# Fitting an antibody to a helical patch of ImmA

The surface this antibody Fv covers on the metallopeptidase ImmA is mostly helical, with hydrophobic side chains lying among polar and charged ones, several of them acidic. All structures and outcomes here are computed predictions, untested by experiment.

The target sequence: MDIKEFVLNITEKHGTTNPFEIAKNKEIIVLYEDLGNTLGFYNTYKRIKFIHINNQIDETTQRFVCAHELGHAVLHPKANTPFLRNQTFFSVDRLEIEANTFAVELLLTDEMIATYEDTRLSIQEVAEIYGVPGGFARLKTYKNN

The starting antibody: VH: QVQLQESGPGLVKPSETLSLTCTVSGFSVNKFYRHWVRQAPGKGLEWLGVINPFGSTNYNTPFTSRLTISVDTSKNQFSLKLSSVTAADTAVYYCARGLRSYIDHWGQGTLVTVSS VL: EIVLTQSPDFQSVTPKEKVTITCRASQSVSNYLHWYQQKPDQSPKLLIKHVSESLSGIPSRFSGSGSGTDFTLTINSLEAEDAATYYCQQSDGYPLTFGQGTKLEIK

Numbering runs sequentially along each chain, not by an antibody scheme. Each round changes the parent, meaning the best design so far.

## Heavy-chain K31→N, F54→Y and R100→V

Heavy-chain K31 hydrogen-bonds to target T115 and Y116, F54 rests on target R63 and Y130, and R100 forms a salt bridge with target D58. How would you describe the impact of these changes on binding?

Strongly negative, most likely. No reliable binding geometry emerges, and no single change can be blamed.

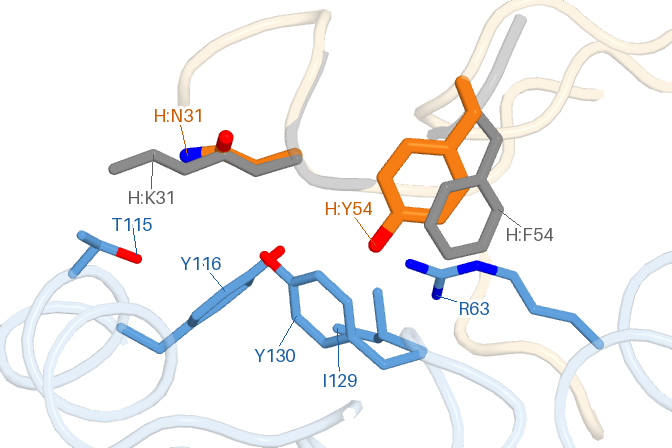
Heavy-chain F54→Y and K31→N are overlaid on the parent's pose, old side chains gray and new orange, with target R63, T115, Y116 and Y130 in blue. Here and below, any dashes link polar atoms that lie close in one sampled model; a bond that most other predictions lack is treated as absent in the text.

## Heavy-chain K31→N and F54→Y, light-chain Y94→L

The same two heavy-chain changes now accompany replacement of light-chain Y94, which lies against target D58. How does binding shift, if at all?

It is predicted to drop sharply, with no dependable placement. Suspicion falls on the shared pair, though neither is tested alone.

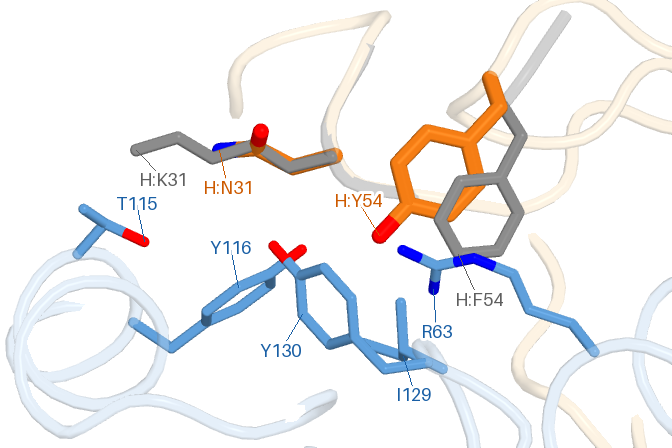
Heavy-chain K31→N and F54→Y are overlaid on the parent's pose near target R63, T115, Y116 and Y130.

## Heavy-chain F54→E

Glutamate replaces the ring lying against target R63 and Y130. Is that better, worse or a tie?

A predicted tie, so the parent stays. Heavy-chain E54 forms a salt bridge with target R63, which may offset the lost packing.

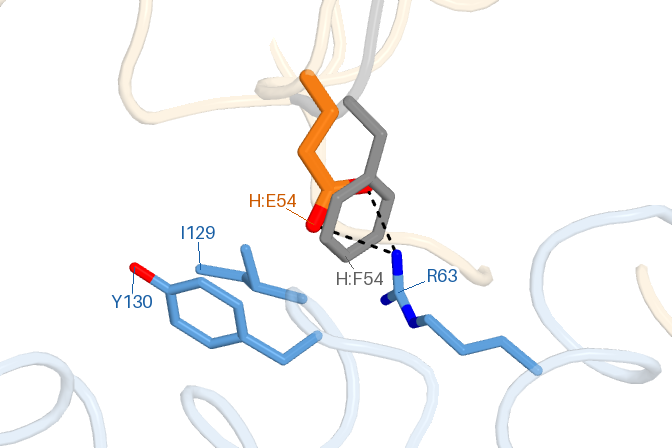
Heavy-chain F54→E appears with target R63, I129 and Y130.

## Heavy-chain F32→I

Heavy-chain F32 nestles among target Y116, L121 and I129. What impact does isoleucine have?

Negative, most likely, and the docking becomes uncertain. A smaller, branched side chain probably cannot span this cluster as the ring does.

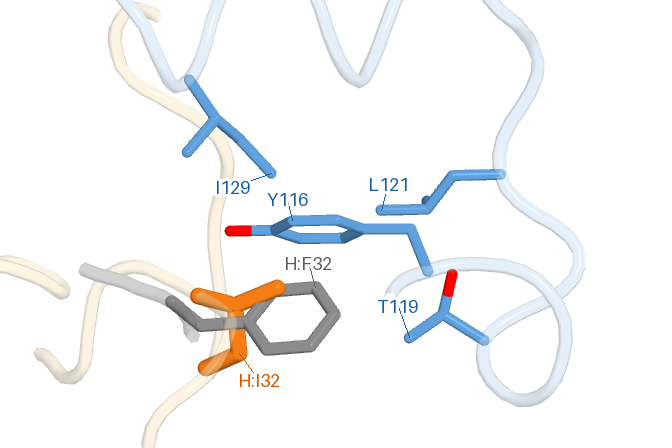
Heavy-chain F32→I appears with target Y116, T119, L121 and I129.

## Light-chain N31→K

Light-chain N31 has no lasting contact with the target. Does lysine shift binding?

Not appreciably, the prediction says, so the parent stays. Lysine finds no steady partner either, and a new contact between heavy-chain F32 and target T119 brings no evident gain.

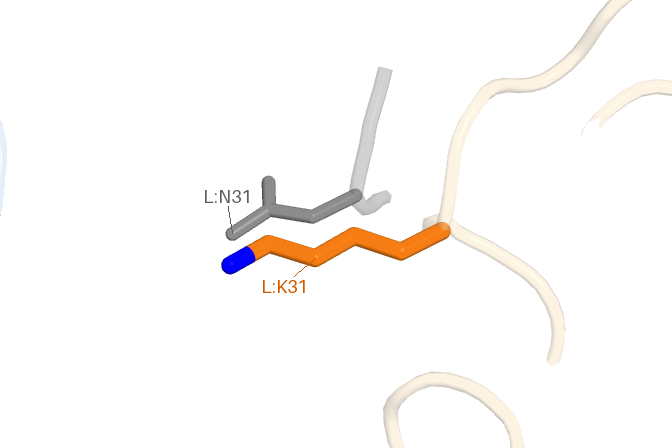
Light-chain N31→K appears with no target residue close enough to draw.

## Heavy-chain K31→H, L99→Y and S101→Y

Heavy-chain K31 meets target T115 and Y116, L99 presses against target E125 and I129, and S101 grazes target E128. Would you call this variant better, worse or tied?

Far worse, by prediction, with no credible pose. Two added tyrosines may crowd the interface, but their effects cannot be separated from the histidine's.

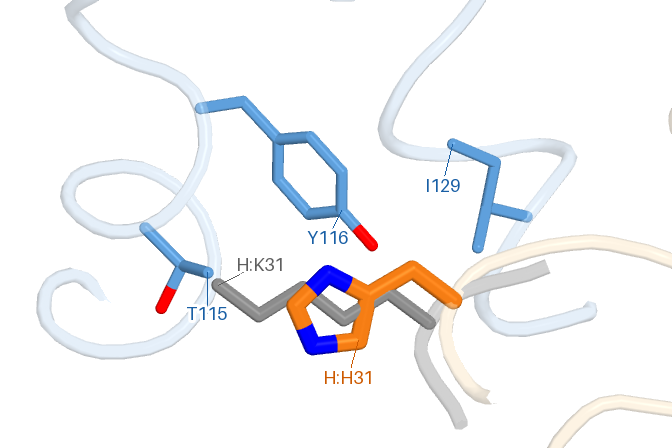
Heavy-chain K31→H appears with target T115, Y116 and I129.

## Heavy-chain F54→V

What is the impact of putting valine where phenylalanine touches target R63 and Y130?

Probably negative, and the antibody's placement becomes doubtful. Since glutamate is tolerated, reach and shape seem to matter more here than hydrophobicity alone.

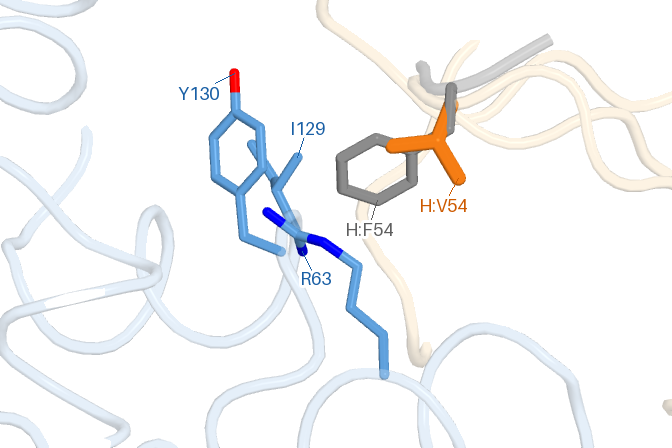
Heavy-chain F54→V appears with target R63, I129 and Y130.

## Heavy-chain F54→Q

Glutamine replaces the same ring beside target R63 and Y130. Which way does binding move, if at all?

Predicted binding holds about level, and the parent stays. Glutamine only brushes target R63, I129 and Y130, while heavy-chain Y33 loses its hydrogen bond to the target I129 backbone. Its length may help, but these contacts do not explain the tie.

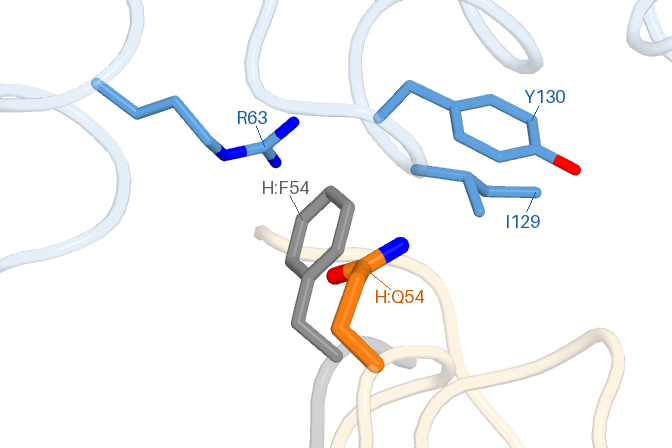
Heavy-chain F54→Q appears with target R63, I129 and Y130.

## Heavy-chain F32→S, R100→Y and Y102→K

Heavy-chain F32 covers target Y116, L121 and I129, R100 pairs with target D58, and Y102 hydrogen-bonds to target E125. Is replacing all three better, worse or a tie?

Much worse, as modelled, with no trustworthy pose. Losing the F32 ring plausibly contributes, given the isoleucine result.

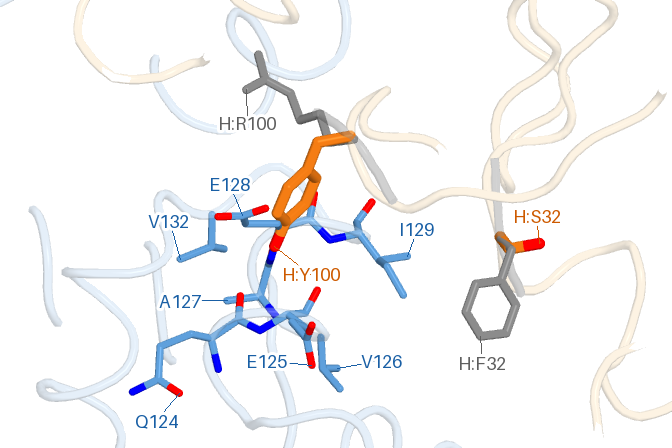
Heavy-chain R100→Y and F32→S are overlaid on the parent's pose near target E125, E128 and I129.

## Heavy-chain S56→K

Heavy-chain S56 hydrogen-bonds to target E59. How would you describe the impact of lysine?

Strongly negative, most likely. A salt bridge looks possible on paper, yet no convincing complex emerges, leaving the cause unclear. A nearby opposite charge is no guarantee.

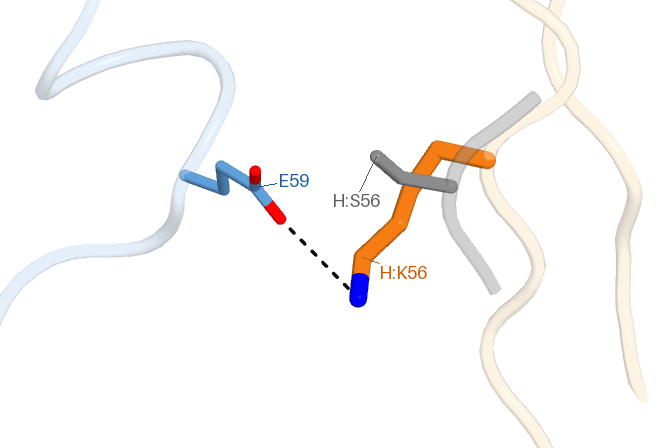
Heavy-chain S56→K appears with target E59.

## Heavy-chain R100→P

Heavy-chain R100 forms a salt bridge with target D58, leans on T60 and hydrogen-bonds to T61. How does proline shift binding?

Upward, by prediction, and this becomes the parent. Proline trades those contacts for packing against target E128, and heavy-chain Y33 loses its hydrogen bond to target I129. Proline restricts the backbone, so a loop held in a suitable shape may outweigh the lost polar contacts.

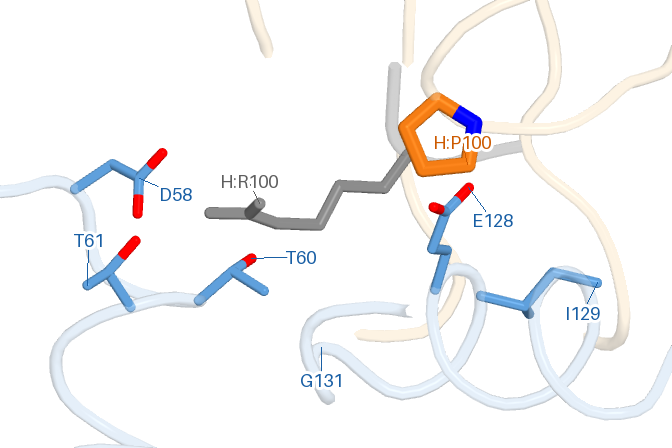
Heavy-chain R100→P appears with target D58, T60, T61 and E128.

## Heavy-chain L99→R

In the new parent, heavy-chain L99 sits against target L121, E125 and I129. Is arginine better, worse or a tie?

Far worse, as computed, with no reliable docking. Burying a charge beside hydrophobic residues probably costs more than target E125 could repay.

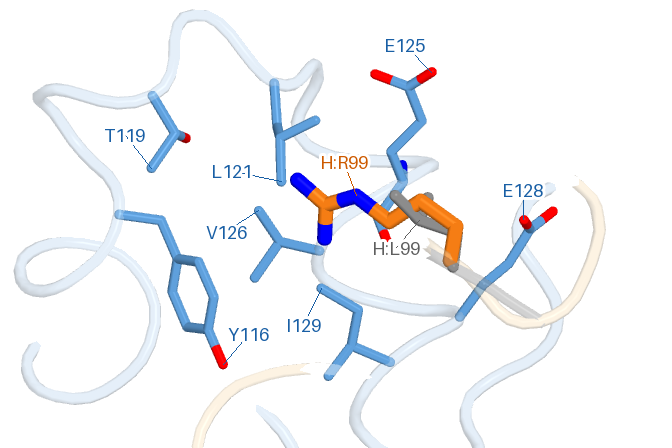
Heavy-chain L99→R is overlaid on the parent's pose near target L121, E125 and I129.

## Heavy-chain Y33→R, S56→Y and P100→Y

Heavy-chain Y33 rests on target I129, S56 hydrogen-bonds to target E59, and P100 touches target E128. What impact do these changes have together?

Most likely a large negative one, leaving the pose unresolved. Putting charge beside target I129 or removing the proline could each be responsible.

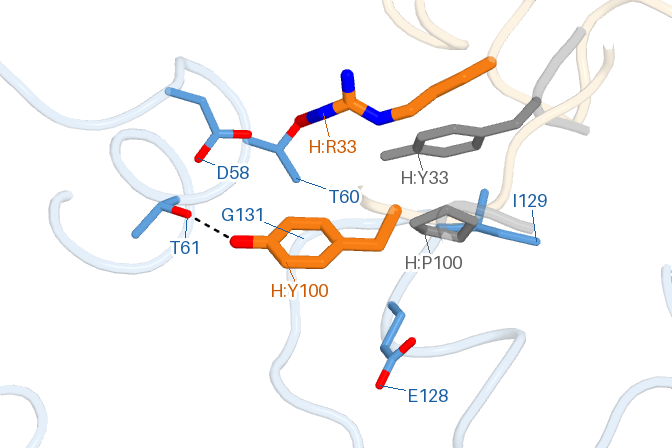
Heavy-chain Y33→R and P100→Y appear with target D58, T60, E128 and I129.

## Heavy-chain F32→L and S56→Y, light-chain K49→R

Heavy-chain F32 spans target Y116, L121 and I129, and S56 hydrogen-bonds to target E59. Light-chain K49 forms a salt bridge with target E125. Does binding shift?

It is predicted to shift downward. Light-chain R49 keeps the bridge and heavy-chain Y56 lies against target E59 and T60, but heavy-chain L32 reaches only target I129, and heavy-chain L99 loses target L121. Thinner hydrophobic packing is a plausible cause, though no change is isolated.

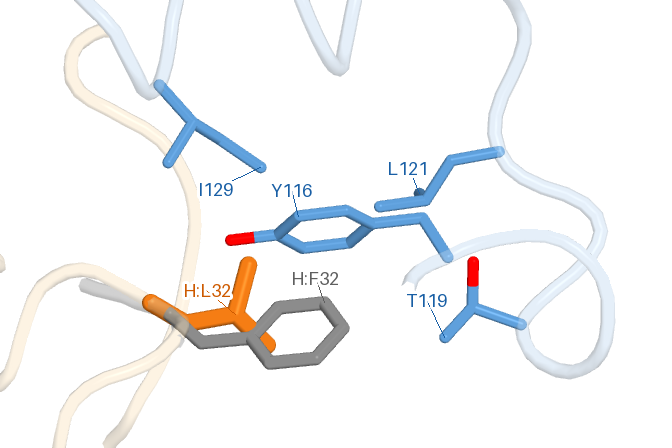
Heavy-chain F32→L appears with target Y116, T119, L121 and I129.

## Heavy-chain S56→F

Phenylalanine replaces the serine that hydrogen-bonds to target E59. Better, worse or a tie?

Better, by prediction, so it joins P100 in the parent. The ring lies across target E59 and T60, and covering their carbon atoms may be worth more than a hydrogen bond that water can also supply. Tyrosine packs similarly, hinting that its companion changes caused the earlier losses.

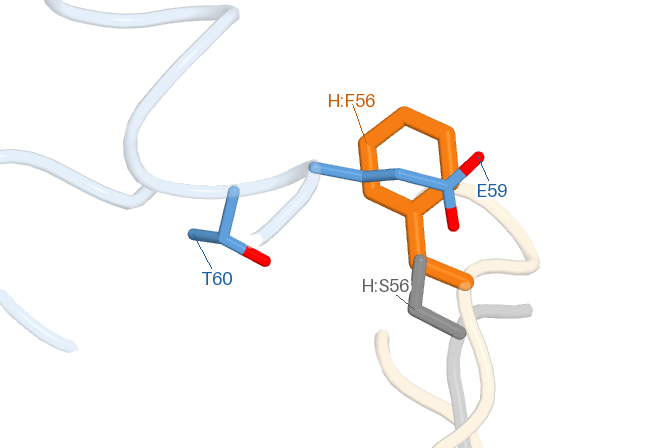
Heavy-chain S56→F appears with target E59 and T60.

## Heavy-chain R34→W, P53→L and S101→T

Heavy-chain R34 makes no consistent target contact, while P53 and S101 only skim target I129 and E128, respectively. How would you describe the combined impact?

Positive, most likely, and all three are kept. Heavy-chain L53 settles against target I129 and Y130, W34 has no steady target partner, and T101 still skims target E128. Heavy-chain Y33 regains its hydrogen bond to the target I129 backbone, and heavy-chain Y102 adds packing against target E125. Leucine offers the most visible explanation, but the credit belongs to the set.

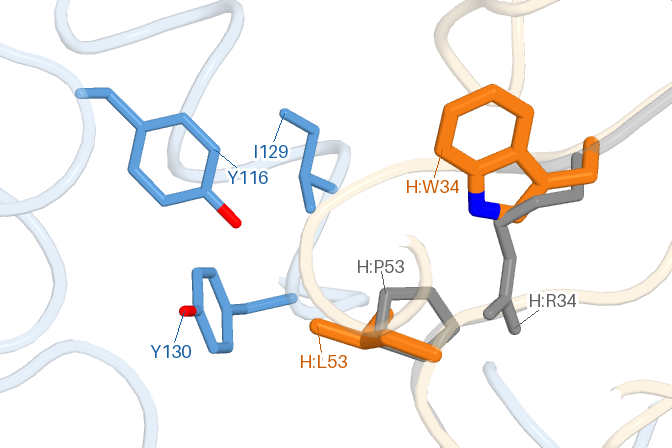
Heavy-chain P53→L and R34→W appear with target Y116, I129 and Y130.

## Heavy-chain R34→W, P53→L, S56→F, R100→P and S101→T together

The best design overall carries these five changes and is predicted to bind far better than the starting antibody, with a confidently modelled interface.

Its sequence: VH: QVQLQESGPGLVKPSETLSLTCTVSGFSVNKFYWHWVRQAPGKGLEWLGVINLFGFTNYNTPFTSRLTISVDTSKNQFSLKLSSVTAADTAVYYCARGLPTYIDHWGQGTLVTVSS VL: EIVLTQSPDFQSVTPKEKVTITCRASQSVSNYLHWYQQKPDQSPKLLIKHVSESLSGIPSRFSGSGSGTDFTLTINSLEAEDAATYYCQQSDGYPLTFGQGTKLEIK

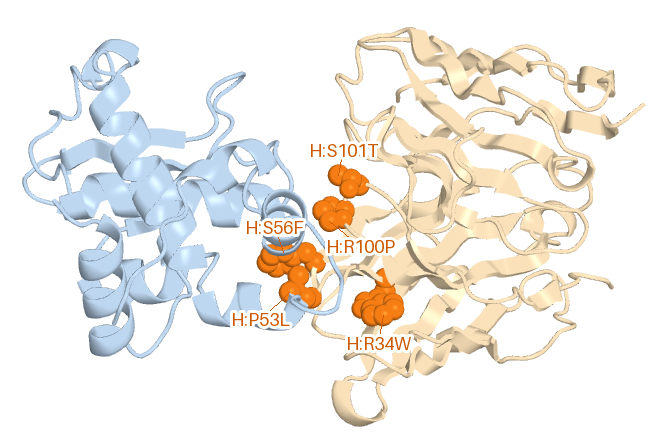
The whole final complex shows the target in pale blue and the antibody in pale orange, with changed side chains as orange spheres.

## What ImmA wants from a binder

The predictions favor hydrophobic cover over target Y116, L121, I129 and Y130. On the heavy chain, that means rings at 32 and 33, leucine at 99 and possibly leucine at 53. They also favor heavy-chain F56 over target E59 and T60, and heavy-chain P100 against target E128 and I129. Heavy-chain position 54 accepts phenylalanine, glutamate or glutamine beside target R63.

Around this core, the modelled interface retains polar links from the heavy-chain K31 backbone to target Y116, from heavy-chain N52 to target T60, and from heavy-chain Y102 and light-chain K49 to target E125. None of these positions is tested alone.

On the heavy chain, the predictions argue against shrinking F32, placing valine at 54, or adding positive charge at 56 or 99 merely because a target glutamate lies nearby.